The site on this DUF4433 domain-containing protein, from a viral metagenome, poses a mixed chemical problem: aliphatic and aromatic side chains lie among charged ones, across helices, strands and loops. A binder has to cover the nonpolar surface without stranding the polar groups beside it.

Target sequence: MRIKLYHFTSRHHIRGCIKEGLKFGHIPVSIDPPKIIPGYQWLTKNKSFEQEWEKYSSLKYRRNYYQITIIIPKKYQKNLYKWLFFCKNTTNPEIINASKTLNMFGDPHKWYIYRGIVSPDWFVKVNINPEYTKSGRGLRIW

Starting minibinder, 75 residues: MSLFQKLLSLLRAGKKDEMVELVQDVMKEIGLEDSSELISVLKVFESGSKEEIERKIKRFISFLIVLKNDKREER

The predicted pose of the binder on its target:
Amino acid sequence: MRIKLYHFTSRHHIRGCIKEGLKFGHIPVSIDPPKIIPGYQWLTKNKSFEQEWEKYSSLKYRRNYYQITIIIPKKYQKNLYKWLFFCKNTTNPEIINASKTLNMFGDPHKWYIYRGIVSPDWFVKVNINPEYTKSGRGLRIW
Amino acid sequence: MSLFQKLLSLLRAGKKDEMVELVQDVMKEIGLEDSSELISVLKVFESGSKEEIERKIKRFISFLIVLKNDKREER
Repeated sequence: MRIKLYHFTSRHHIRGCIKEGLKFGHIPVSIDPPKIIPGYQWLTKNKSFEQEWEKYSSLKYRRNYYQITIIIPKKYQKNLYKWLFFCKNTTNPEIINASKTLNMFGDPHKWYIYRGIVSPDWFVKVNINPEYTKSGRGLRIW
Repeated sequence: MSLFQKLLSLLRAGKKDEMVELVQDVMKEIGLEDSSELISVLKVFESGSKEEIERKIKRFISFLIVLKNDKREER
């Protein structure tokens, strides 16, 4: 199955993504004390830069500055999970508990997680949020 | 035609020397003619399969977008 998925990221992180792929993602399972489960990259079917989880962010940098379009090859799709299916089938109590809060914000039915590294070879294109560009002149890159 | 489309067209036409010139000219315009990124692109153009070269073009284009935007933001 071919499915286009999207990852949104900041100016700070985009170069590492292009060079090494998505490798530092995690499932947040506690705020106090801070606790994460590493090794999971977040993807969404929602291509809009207007992501609900970014609308309410208090971070000083925008995590929706760049959109990366990704197609996961079929042989690696065994590591790709719909988030809500993953939540339904996990026995990890930390994930079960954290998902109750996470799923209140945004479009959880559109979320996917990938266990492992999302290779930069799977990136189809990278786009900048139109909010941060001006009407341009000259040669288009894409 | 976009830069991406120009590079793909040249690849499909087997015009590797023209691809090299185009990438070198673009990198020179932004002051990166001596960068490891350019060297990496040229090595793949020299020895890669069409699939490897196409993937490298995509990464180069993505990298170029970020670089040009970063220079714009510095002003």

All structures and binding effects here are computed, and none is measured. Each mutant is made from the best design so far, called the template, and compared with it.

For F4K, predicted binding is weakened relative to the template, which stays. Phe4, in binder helix 1, rests against target Trp142 and shares a backbone hydrogen bond with Ile141. The mutant cannot be placed reliably, but a charged lysine is plausibly a poor replacement for that aromatic packing.

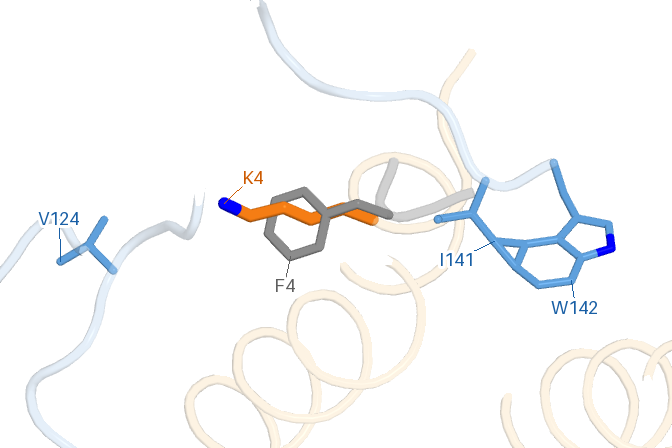
F4K beside target Val124, Ile141 and Trp142, with the old side chain gray, the new one orange and the target blue. These views use one predicted model apiece and draw its polar contacts as dashes; the discussion ignores those that don't recur across predictions.

L3F with F4M probably makes little difference to predicted binding, and neither is kept. Binder Leu3 and Phe4 bond to target Arg140 and Ile141 through the backbone, which other hydrophobic residues might also do. The mutant's pose is too uncertain to confirm this.

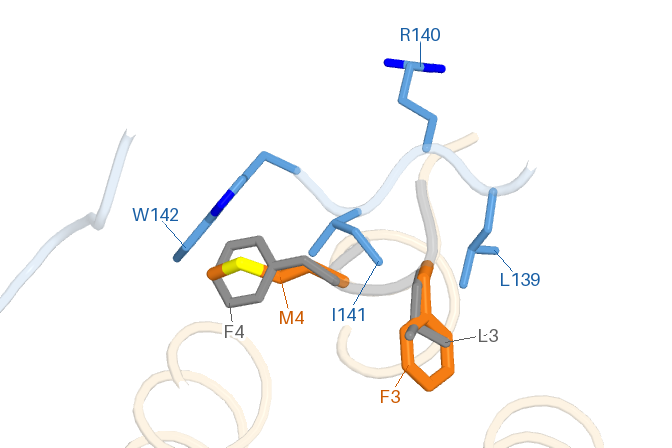
L3F and F4M near target Leu139, Arg140, Ile141 and Trp142.

Calculations indicate that S2T, I30Q and I65T together favor complex formation, and this mutant becomes the template. In binder helix 4, Ile65 lay against target Ile141 and Trp142; Thr65 meets Ile128 and hydrogen-bonds to Trp142, suiting a partly polar spot. Thr2, in the binder's opening loop, still touches target Arg140 and Trp142 but loses Ile141 and the bond to the Trp142 backbone. Position 30, in helix 2, has no lasting contact either way. Elsewhere, binder Arg59 gains a bond to the target's Lys19 backbone and binder Val66 reaches target Ile18, while binder Ser62 leaves target Val126. No substitution can be credited alone.

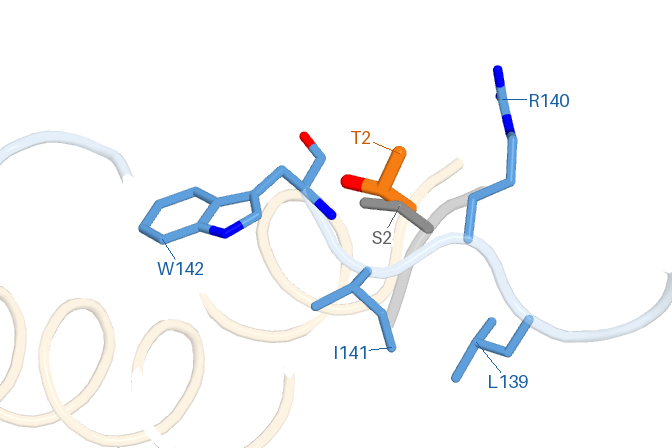
S2T near target Arg140, Ile141 and Trp142.

The mutant L42V, R59K, E73A is predicted to be strongly affinity-lowering and is discarded, with no dependable pose. In helix 4, binder Arg59 forms a salt bridge with target Asp121, lies against Pro120 and bonds to the Lys19 backbone. Lysine keeps the charge but lacks arginine's broad array of hydrogen-bond donors. Alanine cannot make binder Glu73's bond to target Tyr65, while binder Leu42, in helix 3, has no steady contact to lose.

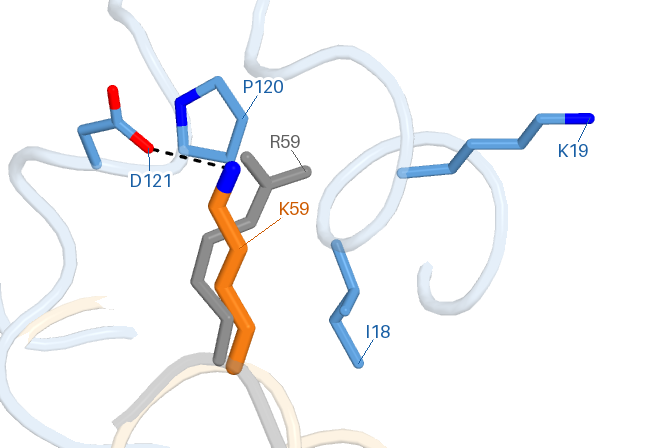
R59K near target Ile18, Lys19, Pro120 and Asp121.

K58E, R59K and S62A likely disfavor complex formation, by a large computed margin, so the template stands. Besides replacing Arg59, they trim binder Ser62, which touches target Ile18, and reverse the charge of binder Lys58, which grazes target Phe123, Val124 and Trp142. No reliable pose emerges to help separate these effects.

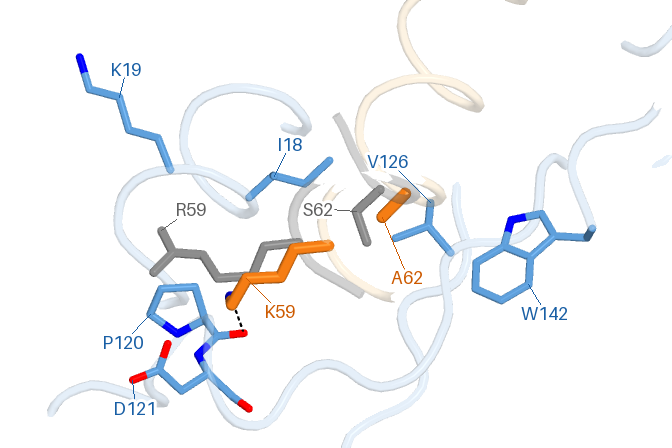
R59K and S62A near target Ile18, Asp121 and Val126.

If I61L is introduced, binding is expected to improve, and this mutant becomes the template. Both isomers, in helix 4, contact target Ile141 and Trp142, so moving the side-chain branch may simply let the helix settle better. Binder Leu3 and Arg59 gain bonds to the backbones of target Ile141 and Ile18, respectively, and binder Ser62 regains target Val126. Binder Thr65 loses its packing against target Trp142 but keeps the hydrogen bond.

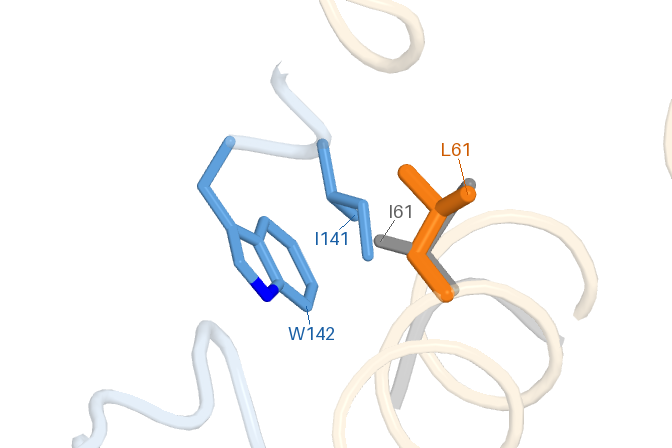
I61L beside target Ile141 and Trp142.

For F63A, D70A and R72N, predicted binding is greatly weakened, and the template is retained. These helix 4 substitutions remove binder Asp70's salt bridges to target Arg11 and Arg15, and binder Arg72's bond to the target's Tyr132 backbone. Position 63 only skims the target before and after. Lost charge pairing is a plausible cause, even though binder Glu73 picks up a salt bridge to Arg11.

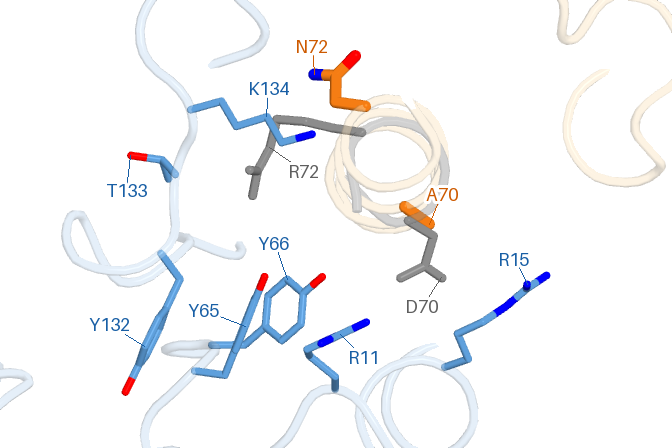
R72N and D70A near target Arg11, Arg15 and Tyr132.

R59V with E73Q probably impairs binding, severely in the prediction, and is dropped. The bound arrangement is uncertain, but valine cannot reproduce Arg59's bridge to target Asp121 or its bonds to the Ile18 and Lys19 backbones. Glutamine also removes a negative charge beside target Arg11.

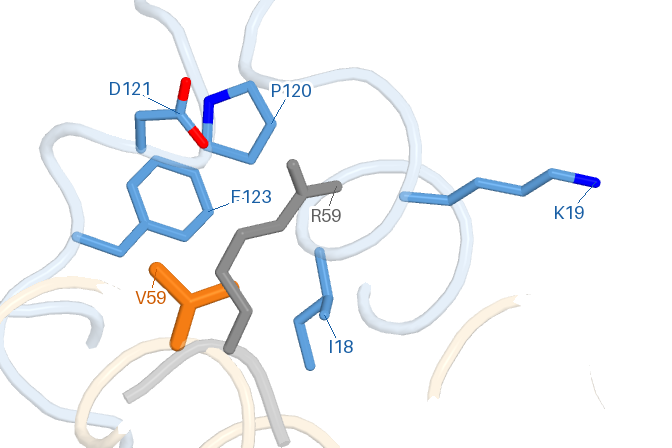
R59V near target Ile18, Lys19, Pro120 and Asp121.

Calculations indicate that L3N, R59H and L67A strongly disfavor complex formation, leaving no trustworthy pose and the template unchanged. Histidine, shorter than arginine and mostly neutral, is presumably a poor partner for target Asp121. Asparagine also makes position 3 polar where leucine covered target Leu139 and Ile141, whereas binder Leu67 only brushed target Arg15.

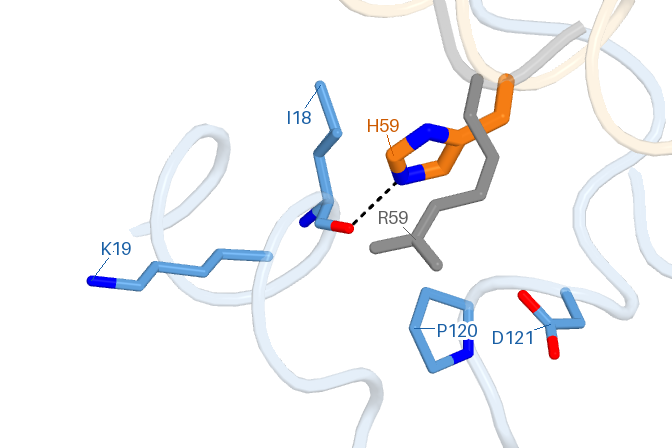
R59H near target Ile18, Lys19, Pro120 and Asp121.

The mutant L61R, L64A, E73Q is predicted to be sharply affinity-lowering and is set aside. Binder Leu61 and Leu64 both cover target Ile141, and Leu61 also meets target Trp142. Adding charge and removing bulk there could spoil a hydrophobic patch, although the pose is unresolved and Gln73 may contribute.

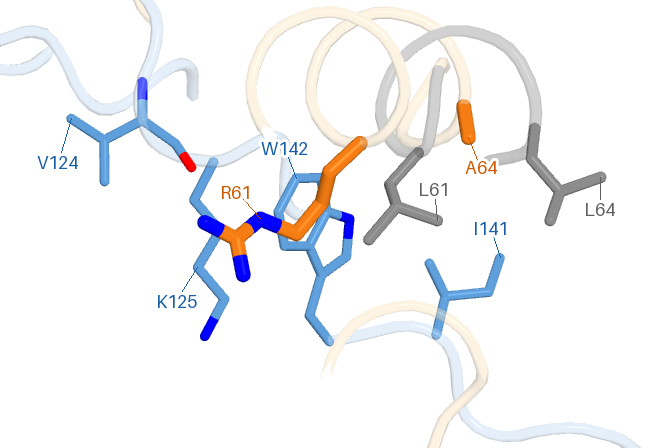
L61R and L64A laid onto the template's pose, near target Ile141 and Trp142.

L3G, L67I and K68E likely disfavor complex formation, with a large predicted loss, and are not kept. Binder Gly3 preserves the backbone bonds to target Arg140 and Ile141 but has no side chain to cover Leu139 and Ile141, and binder Val66 loses target Ile18. Positions 67 and 68, in helix 4, remain marginal contacts. Lost packing and glycine's flexibility may be responsible, as may the charge reversal.

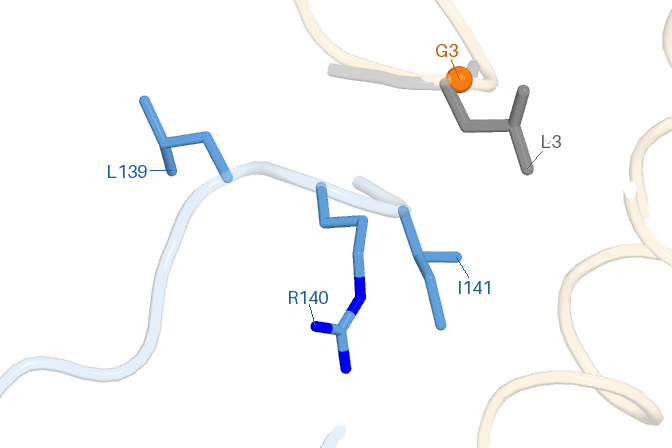
L3G beside target Leu139, Arg140 and Ile141.

If T2S, T65V and E73Q are introduced, binding is expected to stay about the same, so the template remains. Binder Ser2 recovers its bond to the target's Trp142 backbone. Binder Val65 trades a hydrogen bond for packing against target Ile141 and Trp142, and binder Gln73 still touches target Arg11 but loses the Tyr65 bond. These changes may offset one another, and they suggest that E73Q was not the main cause of the earlier losses.

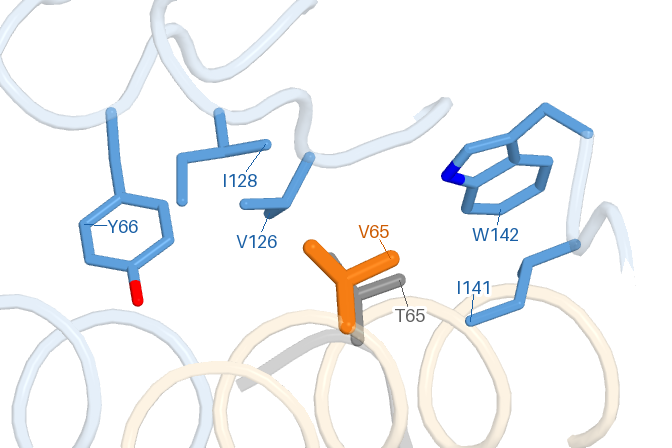
T65V near target Ile128, Ile141 and Trp142.

For L61K, S62Q and R72K, predicted binding is far weaker than the template's, and the mutant is rejected without a credible pose. Binder Lys61 would bring charge to target Ile141 and Trp142, and binder Gln62 could crowd the space serine occupies by target Ile18 and Val126. The bond from position 72 to target Tyr132 may also suffer.

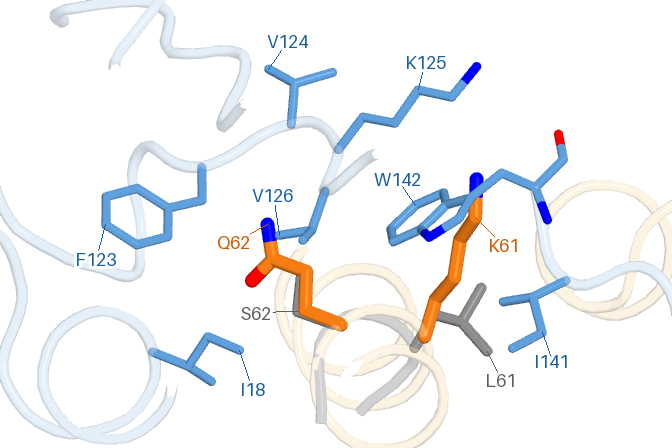
S62Q and L61K laid onto the template's pose, near target Ile18, Val126, Ile141 and Trp142.

L67A with N69H probably improves binding, according to the prediction, and both enter the template. In helix 4, binder Asn69 bonded to target Tyr65 and Tyr66 and touched Ile128. Histidine gives up the Tyr66 bond, keeps the rest and lays its ring against target Tyr65 and Tyr132. Binder position 67 still only grazes target Arg15. The added aromatic packing is the likelier explanation, though it is not isolated. The gain comes despite lost bonds from binder Leu3 and Glu73 to target Ile141 and Tyr65, and lost contact between binder Val66 and target Ile18.

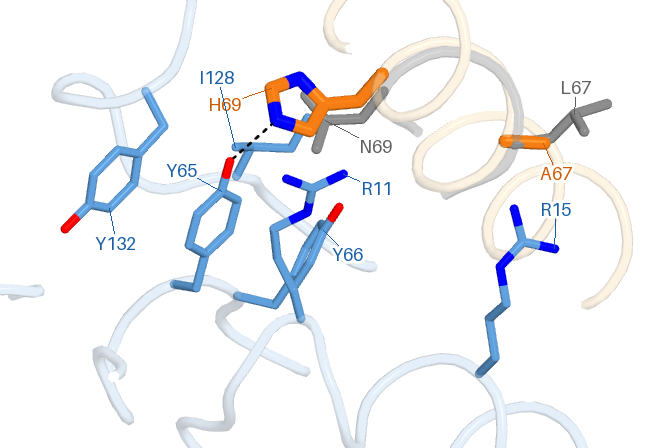
N69H and L67A near target Arg15, Tyr65, Ile128 and Tyr132.

Calculations indicate that L3I with I39K heavily disfavors complex formation, and the template holds. Branching next to the backbone may fit target Leu139 and Ile141 less well than leucine does. Binder Ile39, in helix 3, has no persistent target contact, so lysine there might instead disturb the fold. The uncertain pose leaves both possibilities open.

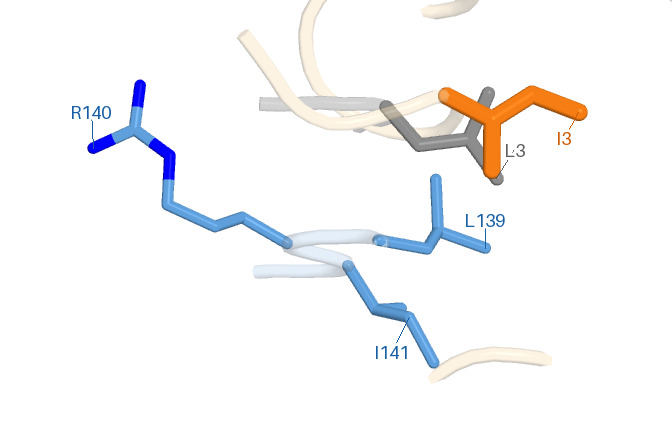
L3I laid onto the template's pose, near target Leu139, Arg140 and Ile141.

The mutant T2I, L61M is predicted to be strongly affinity-lowering and is not adopted. Position 2 still meets target Arg140 and Trp142, and position 61 still meets Ile141 and Trp142. Binder Leu3 slips off target Ile141 and binder Arg59 loses its bond to target Ile18, but binder Val66 and Lys68 gain contacts. These shifts do not explain so large a drop.

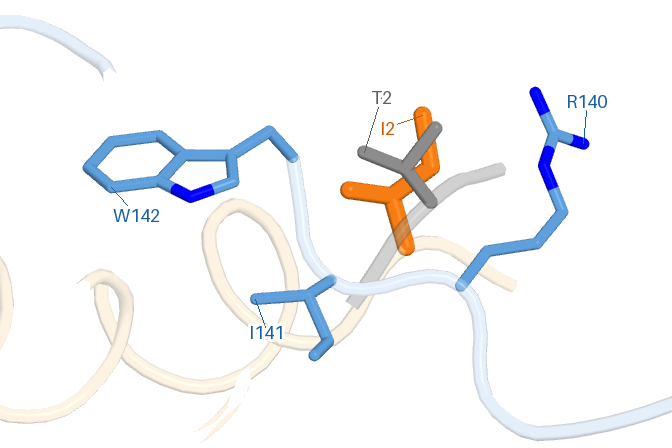
T2I beside target Arg140, Ile141 and Trp142.

S9A, R59P and D70T likely disfavor complex formation, by a wide computed margin, and are discarded. Binder Pro59 and Thr70 make only glancing contacts, forfeiting the salt bridges to target Asp121, Arg11 and Arg15, and proline may distort helix 4. Position 9, in helix 1, has no steady contact in either form. A new bridge from binder Glu37 to target Arg15 apparently cannot compensate.

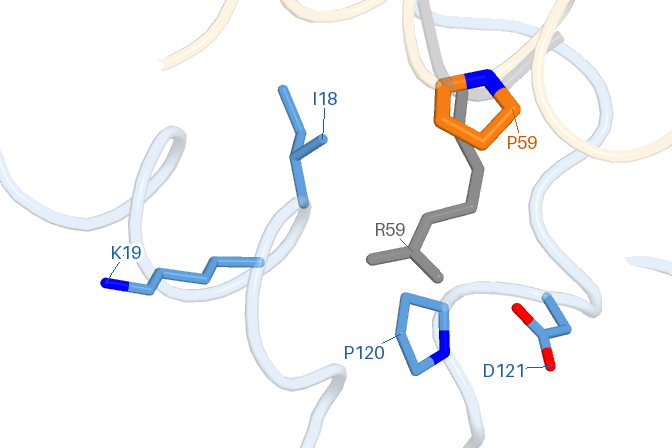
R59P near target Ile18, Lys19, Pro120 and Asp121.

The best design carries S2T, I30Q, I61L, I65T, L67A and N69H. It is predicted to bind far better than the start, with a confidently modelled interface.

Final sequence: MTLFQKLLSLLRAGKKDEMVELVQDVMKEQGLEDSSELISVLKVFESGSKEEIERKIKRFLSFLTVAKHDKREER

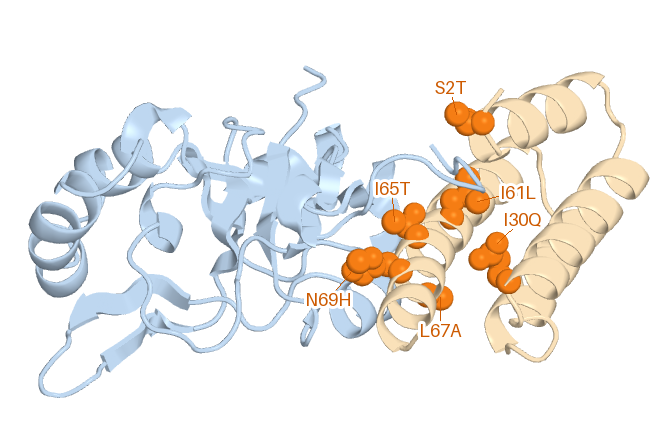
The final complex, with the target pale blue, the binder pale orange and side chains that differ from the start as orange spheres.

The predictions favor a hydrophobic center flanked by charge pairs. Binder Leu3 and Phe4 pair with the backbone of target Arg140 and Ile141 and, with binder Leu61 and Leu64, cover target Leu139, Ile141 and Trp142. Leucine at 61 is the only improvement shown in isolation. On the flanks, the models favor arginine at 59 for target Asp121 and the nearby backbone, and aspartate at 70 for target Arg11 and Arg15. Every mutant replacing either fares far worse, though always with other substitutions present.

Along the same helix, the favored design has a small serine at 62, valine at 66 against target Ile14, Arg15 and Tyr66, and histidine at 69 against the target's tyrosines. Position 65 appears to accept threonine or valine, and position 73 glutamate or glutamine. The predictions argue against positive charge at 4 or 61 and, more tentatively, against extra bulk at 62 or stripping the hydrophobic side chains from 3 and 64.